Target, mouse alpha-tocopherol transfer protein-like (Ttpal): MSEESDSLRTSPSVASLSENELPLPPPDPPGYVCSLTEDLVTKAREELQEKPEWRLRDVQALRDMVRKEYPYLSTSLDDAFLLRFLRARKFDYDRALQLLVNYHGCRRSWPEVFSNLRPSALKDVLNSGFLTVLPHTDPRGCHVLCIRPDRWIPSNYPITENIRAVYLTLEKLIQSEETQVNGIVILADYKGVSLSKASHFGPFIAKKVIGILQDGFPIRIKAVHIVNEPRIFKGIFAIIKPFLKEKIANRFFLHGSDLNSLHTNLPRNILPKEYGGTAGELDTASWNAVLLASEEDFVKEFCQPMPACDNLLGQPLLPEGLISDAQCDDSMRAMKSQLYSCY

Starting binder, a 121-residue nanobody (VHH): QVQLQESGGGLVQPGGSLRLSCAASGFTFSSYEMSWVRQAPGEGREWVSSISSSGSTIYYADSVKGRFTIARDNVKNTLYLLMDSLKSDDTAVYYCARGYDSDSYYGMDVWGQGTQVTVSS

Predicted starting complex, target first:
């Protein structure tokens, strides 16, 4: 059933192209086919409130809310895409909608990070070994995203390239339904991080990155493991902690040089030798190959010209103050307002 | 006061079996993920197994998969570890641990005192 639009003169034939009178696109391809194993269906039910018998109804409810409340938002309405947001917000429709709108707003408001986001644009970061995904998941099925700030040389490329590589990796990982349900784990190796290098990740960058991860990206971060942190790390953490929600701040585990502490959470058999594991030497080439093999998909999805919907519709997609996270404290609210003008 | 008390350890020959128990008190047991963690002499702690608050989702370390069985009784507030086909490598102090909340997150905030398991011929 087609939706009637009452949009006004936004194109040359607005009356004849008053949008619901335009040729409707063909029906979407056949809908979502679940790839979750029985164990993951049980986990999704228990942890995310995802009921297979209601899943497509819940997706349709979110789709209807997007059409009603944000009719001019340029977004995919595919079942699989919307399902990411429902899972990230435990099937709370209002919070999933807010996350979806923030997702697009964050990408639109930070083109330095999100413009031309594709693997071949990030060769310096990929070749540096700053970031990789370990080849083995942990026992709970979480991918382990390994970050090594020591590998970054600031004169070679700016910190925003590291941030781009993180979000590129997250976009690849959330395509997996297993990851949508299980979440990810971060292993950050702070060996050799100096005050000079740490100063590049100041309060303004920290606000943007953390705000997007918490309120603008449909991924579940189960834990952040910090190893080899220098004495100055407490100061680094103090800069980022005000931007973290309390529940997420409680998922940071500081192990220092005590790899036995790390191994309580990440077994040695999935860790490389560099972290006291038995899975061989740290391998950055395999993840780089996975990303590069996805080049065309990234170009198609993230490197197309931005839709002119703002100009066509005459409204900003994310007006200031429209999208707020009611769970934010005052400092996070101020940070979101500064980062995206719409928080 | 939140407490975890392990029992059931002892000396056993290779190939033998043991059942460990962990009695929980002072909190709503059925709201938390529970884990077994072991520590061999001179070694760090090694995660063994976890079980979700309802018992429907279970994880094992590769070193014990197929030999150990984790279970919980939410009526009796008790966690179990059934250990079969024991090897000398299983010799350790076994700890019961509570997760931070019901969401199956990493991290453990309450630990028992541990129970010794010794596998020796």
């Amino acid at each position: 059933m087609s939706e009637e639009s009452d949009s006004l003169r936004t194109s040359p034939s607005v009356a004849s192209l008053s949008e619901n009178e335009l040729p409707l696109p063909p029906p979407d391809p056949p809908g979502y086919v679940c790839s979750l194993t029985e164990d993951l269906v049980t986990k999704a039910r228990e942890e995310l409130q995802e009921k297979p018998e209601w899943r497509l109804r819940d997706v349709q409810a979110l789709r209807d809310m997007v059409r009603k409340e944000y009719p001019y938002l340029s977004t995919s309405l595919d079942d699989a895409f919307l399902l990411r947001f429902l899972r990230a917000r435990k099937f709370d429709y209002d919070r999933a909608l807010q996350l979806l709108v923030n997702y697009h707003g964050c990408r639109r408001s930070w083109p330095e990070v999100f413009s031309n986001l594709r693997p071949s644009a990030l060769k310096d970061v990929l070749n540096s070994g700053f970031l990789t995904v370990l080849p083995h998941t942990d026992p709970r099925g979480c991918h382990v995203l390994c970050i090594r700030p020591d590998r970054w040389i600031p004169s070679n490329y700016p910190i925003t390239e590291n941030i781009r590589a993180v979000y590129l990796t997250l976009e690849k990982l959330i395509q997996s339904e297993e990851t949508q349900v299980n979440g990810i784990v971060i292993l950050a190796d702070y060996k050799g991080v100096s005050l000079s290098k740490a100063s590049h990740f100041g309060p303004f960058i920290a606000k943007k990155v953390i705000g997007i991860l918490q309120d603008g990206f449909p991924i579940r971060i189960k834990a952040v493991h910090i190893v080899n942190e220098p004495r100055i790390f407490k100061g680094i953490f103090a800069i980022i902690k005000p931007f973290l929600k309390e529940k997420i701040a409680n998922r940071f585990f500081l192990h220092g040089s005590d790899l036995n502490s790390l191994h309580t959470n990440l077994p040695r058999n999935i860790l490389p030798k560099e972290y006291g594991g038995t899975a061989g030497e740290l391998d950055t080439a395999s993840w780089n190959a996975v990303l590069l093999a996805s080049e065309e998909d990234f170009v198609k999805e993230f490197c197309q010209p931005m839709p002119a919907c703002d100009n066509l519709l005459g409204q900003p997609l994310l007006p200031e103050g429209l999208i707020s996270d009611a769970q934010c404290d005052d400092s996070m609210r101020a940070m979101k307002s500064q980062l995206y003008s719409c928080y | 006061q939140v407490q975890l008390q392990e029992s059931g350890g002892g000396l056993v020959q290779p190939g033998g079996s043991l059942r460990l128990s962990c009695a929980a008190s002072g909190f709503t047991f059925s709201s938390y993920e529970m884990s077994w963690v072991r520590q061999a002499p001179g070694e760090g702690r090694e995660w063994v197994s976890s079980i979700s608050s309802s018992g429907s989702t279970i994880y094992y370390a590769d070193s014990v998969k197929g030999r150990f069985t984790i279970a919980r009784d939410n009526v009796k507030n008790t966690l179990y570890l059934l250990m079969d086909s024991l090897k000398s490598d299983d010799t350790a102090v076994y700890y019961c641990a509570r997760g931070y909340d019901s969401d199956s997150y990493y991290g453990m905030d309450v630990w028992g005192q541990g129970t010794q398991v010794t596998v020796s011929s």

The site combined a loop around target D138, P139 and R140, a basic cluster including K90, K222 and K247, and helical patches at K43 to E47 and at T264 and N265. The binder's CDR2 met target K43 and E46, while CDR3 reached the loop, the basic cluster and T264. Numbering is sequential along each chain and follows no antibody scheme. Structures and binding outcomes alike were computed by a model, not measured.

The predicted grip of the S102T+D103E+S104T candidate probably loosened relative to the starting design, which remained the baseline. In CDR3, D103 had formed salt bridges with target K90 and K247 and a backbone hydrogen bond to K222. The longer glutamate kept the K90 bridge, but its backbone bond moved to target R251, which both threonines only grazed. Binder S52 and S54 also lost their hydrogen bonds to target E46, suggesting a shift that spread to CDR2.

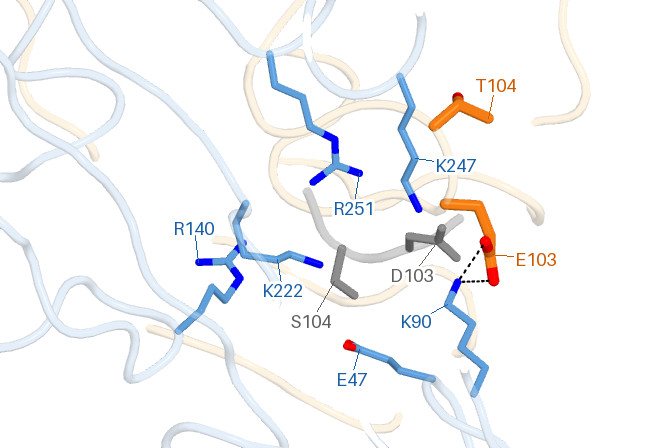
D103E and S104T near target K90, K222, K247 and R251, with old side chains in gray, new ones in orange and target residues in blue. Each close-up shows one of several predicted models, with close polar atoms joined by dashes; the discussion ignores those that don't recur across predictions.

For S102E+D103Q+S104D, predicted binding was far lower, and the mutations were dropped. They replaced the CDR3 charge that had paired with target K90 and K247 with a neutral amide and put acids on either side. The binder could not be placed reliably, so it is only an inference that neighboring charges could not substitute for an acid at 103.

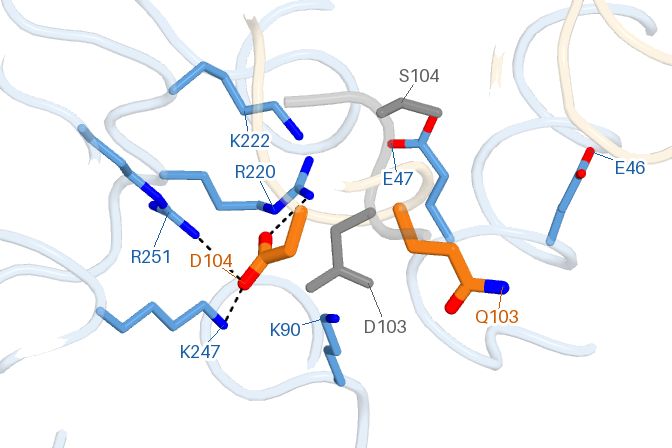
D103Q and S104D near target K90, R220, K222, K247 and R251.

S52Y+S53A against the baseline was a tie in computed binding, so the starting design stayed. In CDR2, Y52 traded serine's hydrogen bond to target E46 for packing against K43, E46 and E47 and a hydrogen bond to E47. Binder A53 bonded to target E46 through its backbone. Meanwhile binder Y106 lost its packing against target V185, K222 and A223, which may have cancelled the gains.

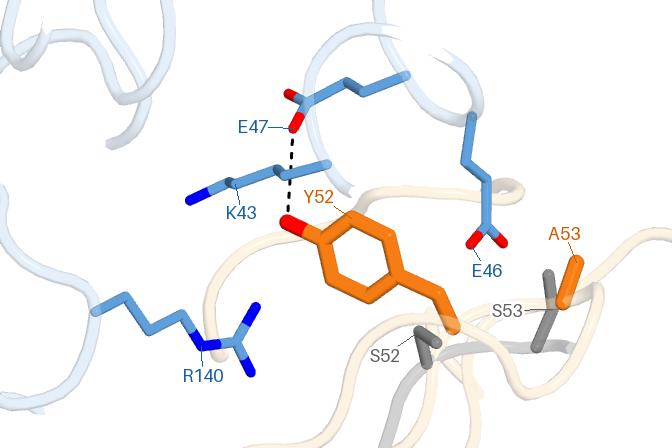
S52Y and S53A beside target K43, E46, E47 and R140.

G99V+S102E+D103E was expected to weaken binding greatly and was not kept. Binder G99 and S102 had made no lasting target contact, whereas D103 had engaged the basic cluster. No trustworthy pose emerged, so contacts could not explain the loss. One possibility is that a branched valine disturbed a CDR3 conformation that needed glycine's small size or flexibility.

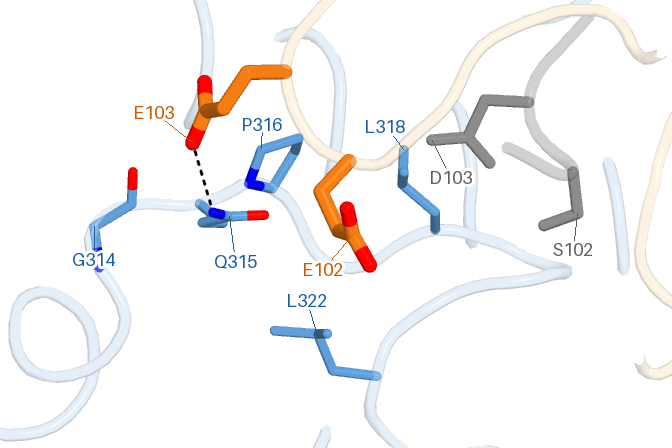
D103E and S102E, with the old binder laid onto the new pose, near target G314, Q315, P316, L318 and L322.

Under E33S+S102E+D103E, modelled binding was better, and this candidate became the baseline. Binder E102 gained a salt bridge to target K90. Binder E103 kept the aspartate's contacts and added bridges to target R220 and K222, despite lying close to the like-charged E47. In CDR1, S33 gave up the bridge to target R140, and binder S50 lost its hydrogen bond there too. Wider pairing with the basic cluster plausibly outweighed those losses.

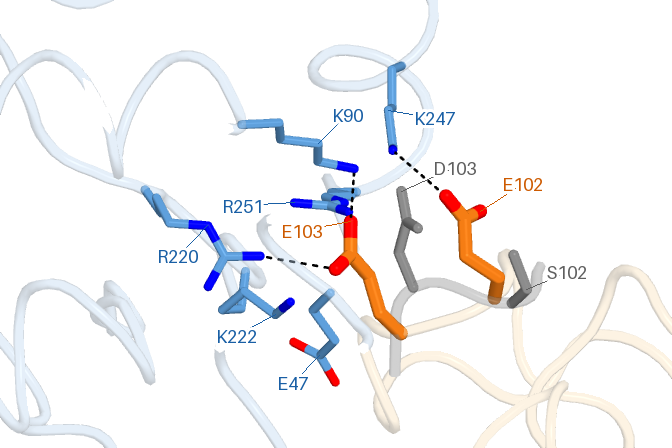
D103E and S102E among target E47, K90, R220, K222, K247 and R251.

The S33E+R98K candidate seemed, in the model, to bind slightly less strongly than the baseline and was set aside. Binder E33 and S50 regained their bonds to target R140, but binder Y105 lost a hydrogen bond to target E47. Neither arginine nor lysine at CDR3 position 98 held a target contact. Restoring the R140 salt bridge brought no net benefit in this combination.

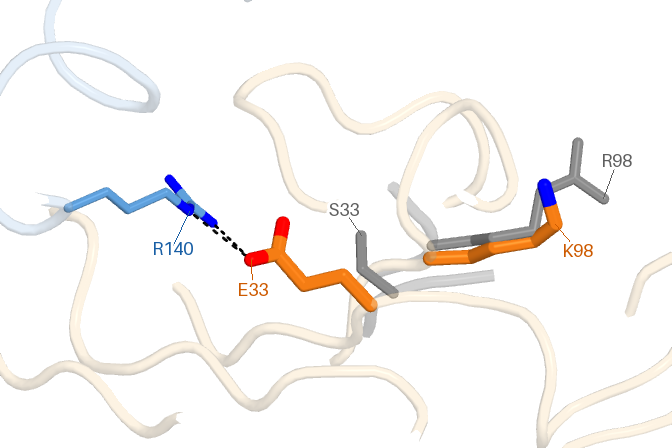
S33E and R98K, shown with target R140.

With S33E+M108F+V110Y, the predicted grip loosened slightly, and the baseline held. Binder E33 again paired with target R140. In CDR3, F108 rested against target T264 as methionine had, and position 110 stayed off the interface. The aromatic rings found no new partners, and the contacts did not explain the small decline.

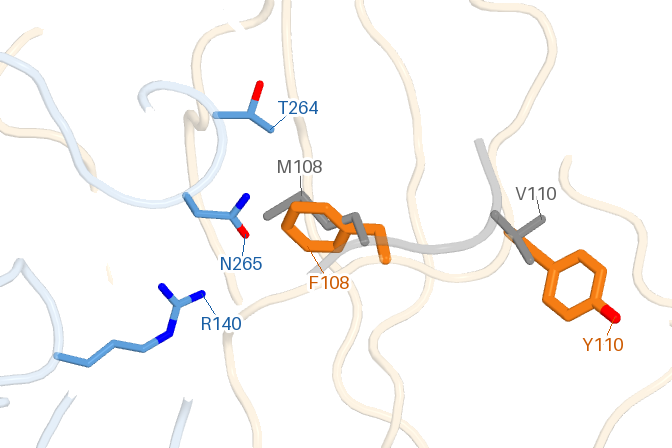
M108F and V110Y, shown with target R140, T264 and N265.

For S33E+E102S, computed binding was steady, and the baseline was retained. Binder S102 lost the bridge to target K90, and this time E33 found no stable partner. Binder E103 lost its bridge to target R220 but also moved away from E47. This candidate differed from the starting design only by D103E, so the tie suggested that glutamate at 103 supplied much of the earlier gain. The earlier losing candidates containing it may have suffered from their other mutations.

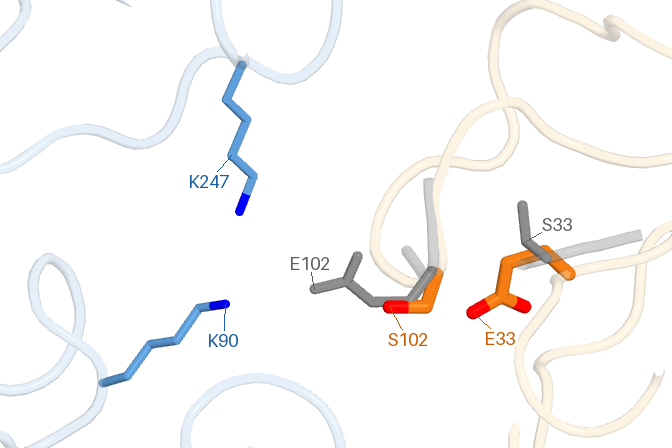
E102S and S33E, shown with target K90 and K247.

S33T+M108Y against the baseline gave the candidate a large advantage in predicted binding, and both mutations were carried forward. Where M108 had leaned on target T264, tyrosine hydrogen-bonded to N265. Framework residues R45 and W47 gained backbone hydrogen bonds with target T264, although binder W111 lost its packing there. T33, like serine, had no persistent contact. A ring with a hydroxyl may suit this polar patch better than methionine or phenylalanine, but the effect of Y108 was not separated from that of T33.

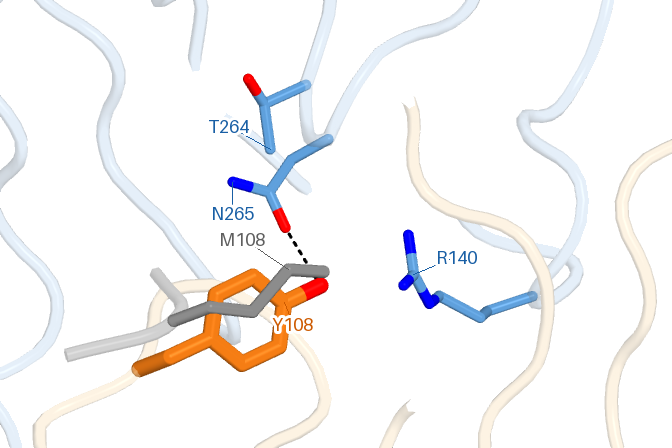
M108Y beside target R140, T264 and N265.

T33E+S104T+Y108M was predicted to weaken binding sharply and was discarded. Binder M108 returned to packing against target T264 without the bond to N265, and the framework's backbone bonds to T264 disappeared. Binder E33 and T104 only brushed target R140 and K222, respectively. This largely mirrored the preceding candidate, consistent with the binder's T33 and Y108 pair helping to seat the framework.

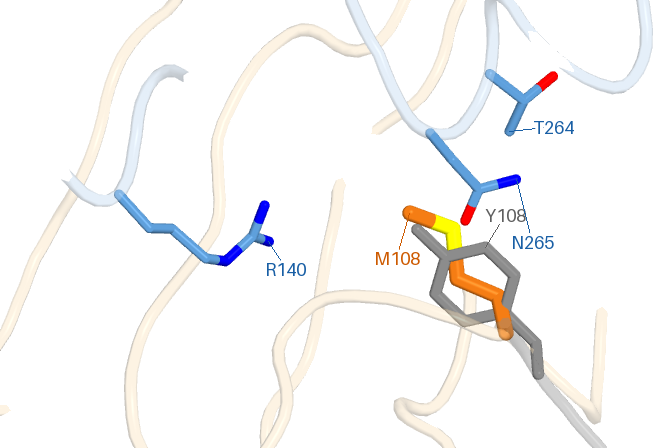
Y108M beside target R140, T264 and N265.

Under T33E+E103D+Y108M, modelled binding was far worse, leaving the baseline in place. Binder E103 had bridged target K90, R220, K222, K247 and R251, whereas the shorter aspartate reached only K90. Binder M108 made only glancing contacts, and Y105 lost its hydrogen bonds to target E47 and R140. A restored bridge from binder E33 to target R140 did not compensate. Shorter reach at 103 likely contributed, though the other two mutations had already accompanied a large loss.

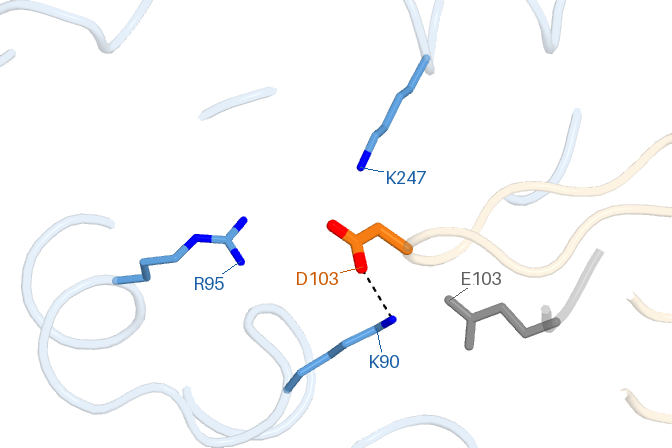
E103D, with the old binder laid onto the new pose, near target K90, R95 and K247.

The S50V+S53W+A61V+S104T candidate appeared to bind slightly more strongly in the model and became the baseline. In CDR2, V50 packed against target R140, which serine had only skimmed, and W53 lightly touched target E46. Framework V61 gained a nonpolar contact with target P267, and CDR3 T104 hydrogen-bonded to the backbone of target K222. Bridges from binder E102 to target K90 and from binder E103 to target R220 were lost. Closer packing may have tipped the balance, but no single mutation could be credited.

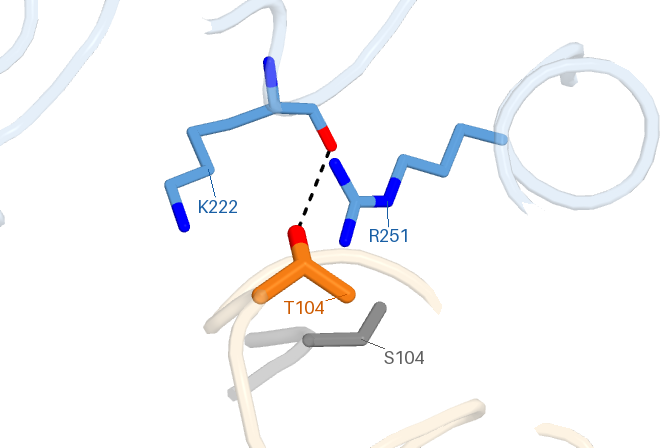
S104T beside target K222 and R251.

The computed grip of the S31R+V110Y candidate neither tightened nor loosened, and neither mutation was kept. Positions 31 in CDR1 and 110 in CDR3 lacked stable target contacts before and after, which probably explains why larger side chains were tolerated. Elsewhere, binder Y108 gained packing against target N265, while the losses included the bridge from binder D101 to target R251.

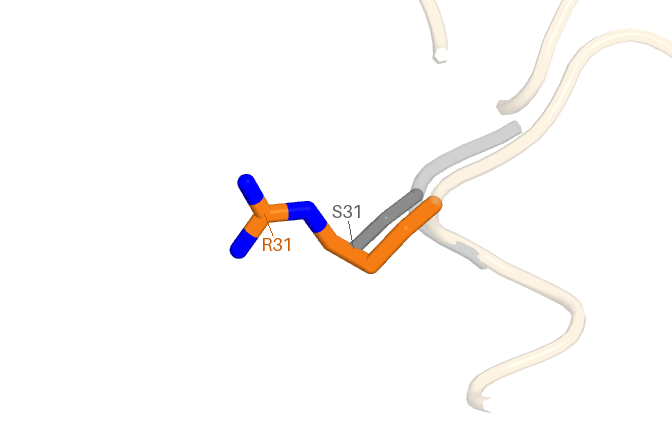
S31R, with no target residue close enough to be drawn.

For R98K alone, predicted binding held level, and arginine stayed. The swap preserved the positive charge at the base of CDR3, where neither side chain engaged the target. Binder E103 gained bridges to target R220 and K222, while the framework lost a backbone bond to target T264 and packing from V61 against target P267. These shifts apparently offset each other.

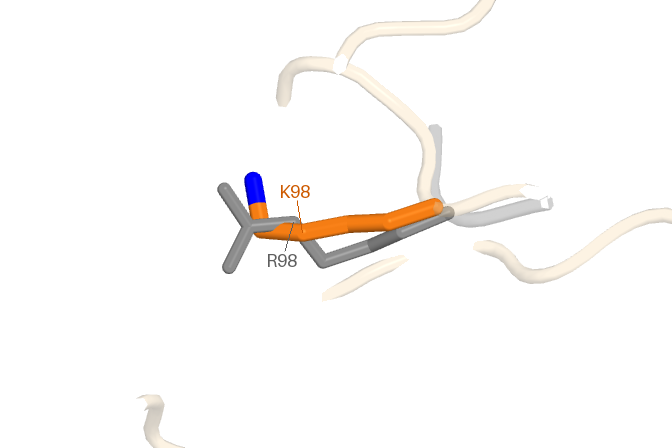
R98K, with no target residue within drawing range.

Y106W against the baseline left a clear advantage in predicted binding with the baseline. In CDR3, Y106 had sat among target D138, R140, C142, V185, K222, A223 and L266, hydrogen-bonding to D138. Tryptophan kept most of that packing and reached target H225 and N265, but lost the D138 bond and the L266 contact. Binder W47 and Y108 also lost hydrogen bonds to the backbone of target T264. This single mutation suggested that the pocket suited tyrosine's size and hydroxyl better than a bulkier ring.

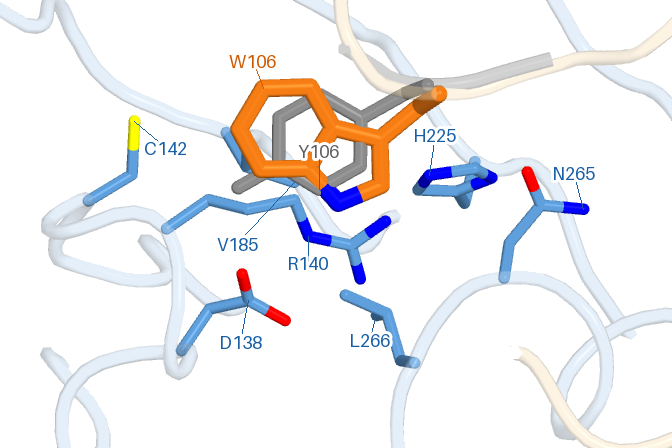
Y106W among target D138, R140, C142, V185, H225, N265 and L266.

The best design overall carried E33T+S50V+S53W+A61V+S102E+D103E+S104T+M108Y. It was predicted to bind far better than the starting design, with a confidently modelled interface.

Final sequence: QVQLQESGGGLVQPGGSLRLSCAASGFTFSSYTMSWVRQAPGEGREWVSVISWSGSTIYYVDSVKGRFTIARDNVKNTLYLLMDSLKSDDTAVYYCARGYDEETYYGYDVWGQGTQVTVSS

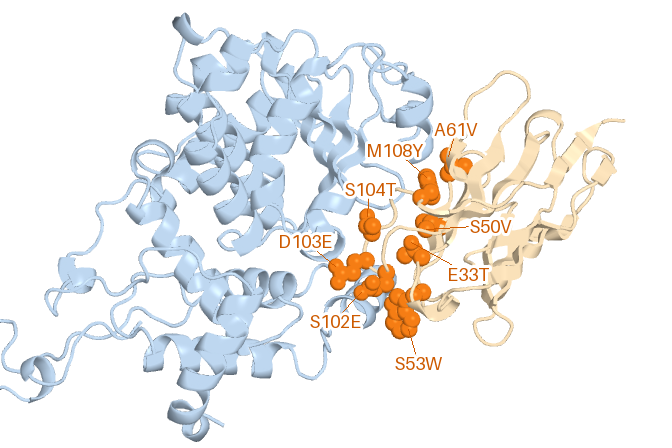
The whole final complex, with the target in pale blue, the binder in pale orange and side chains that differ from the start as orange spheres.

The predictions favored an interface carried by CDR3. Binder position 103 did best as glutamate, an acid long enough to reach into the target's basic cluster around K90 and R251. Position 106 favored tyrosine, which filled the pocket by target V185 and A223 while bonding to D138. Tyrosine at 108, introduced with threonine at 33, suited the target's T264 and N265 patch, where framework R45 and W47 added backbone hydrogen bonds.

Around that core, the hydroxyl-bearing binder residues S54, S56, Y59 and Y105 bonded to the target helix carrying K43, E46 and E47. Valines at binder positions 50 and 61, together with W53 and T104, were modestly favored as a group, while mutations at 31, 98 and 110 offered no evident benefit. The predictions argued against tryptophan at 106 and, less directly because the mutations came in groups, against shortening or neutralizing the acid at 103, replacing G99 with valine, or returning to E33 with M108. An added contact, such as a salt bridge to target R140, did not by itself mean better predicted binding.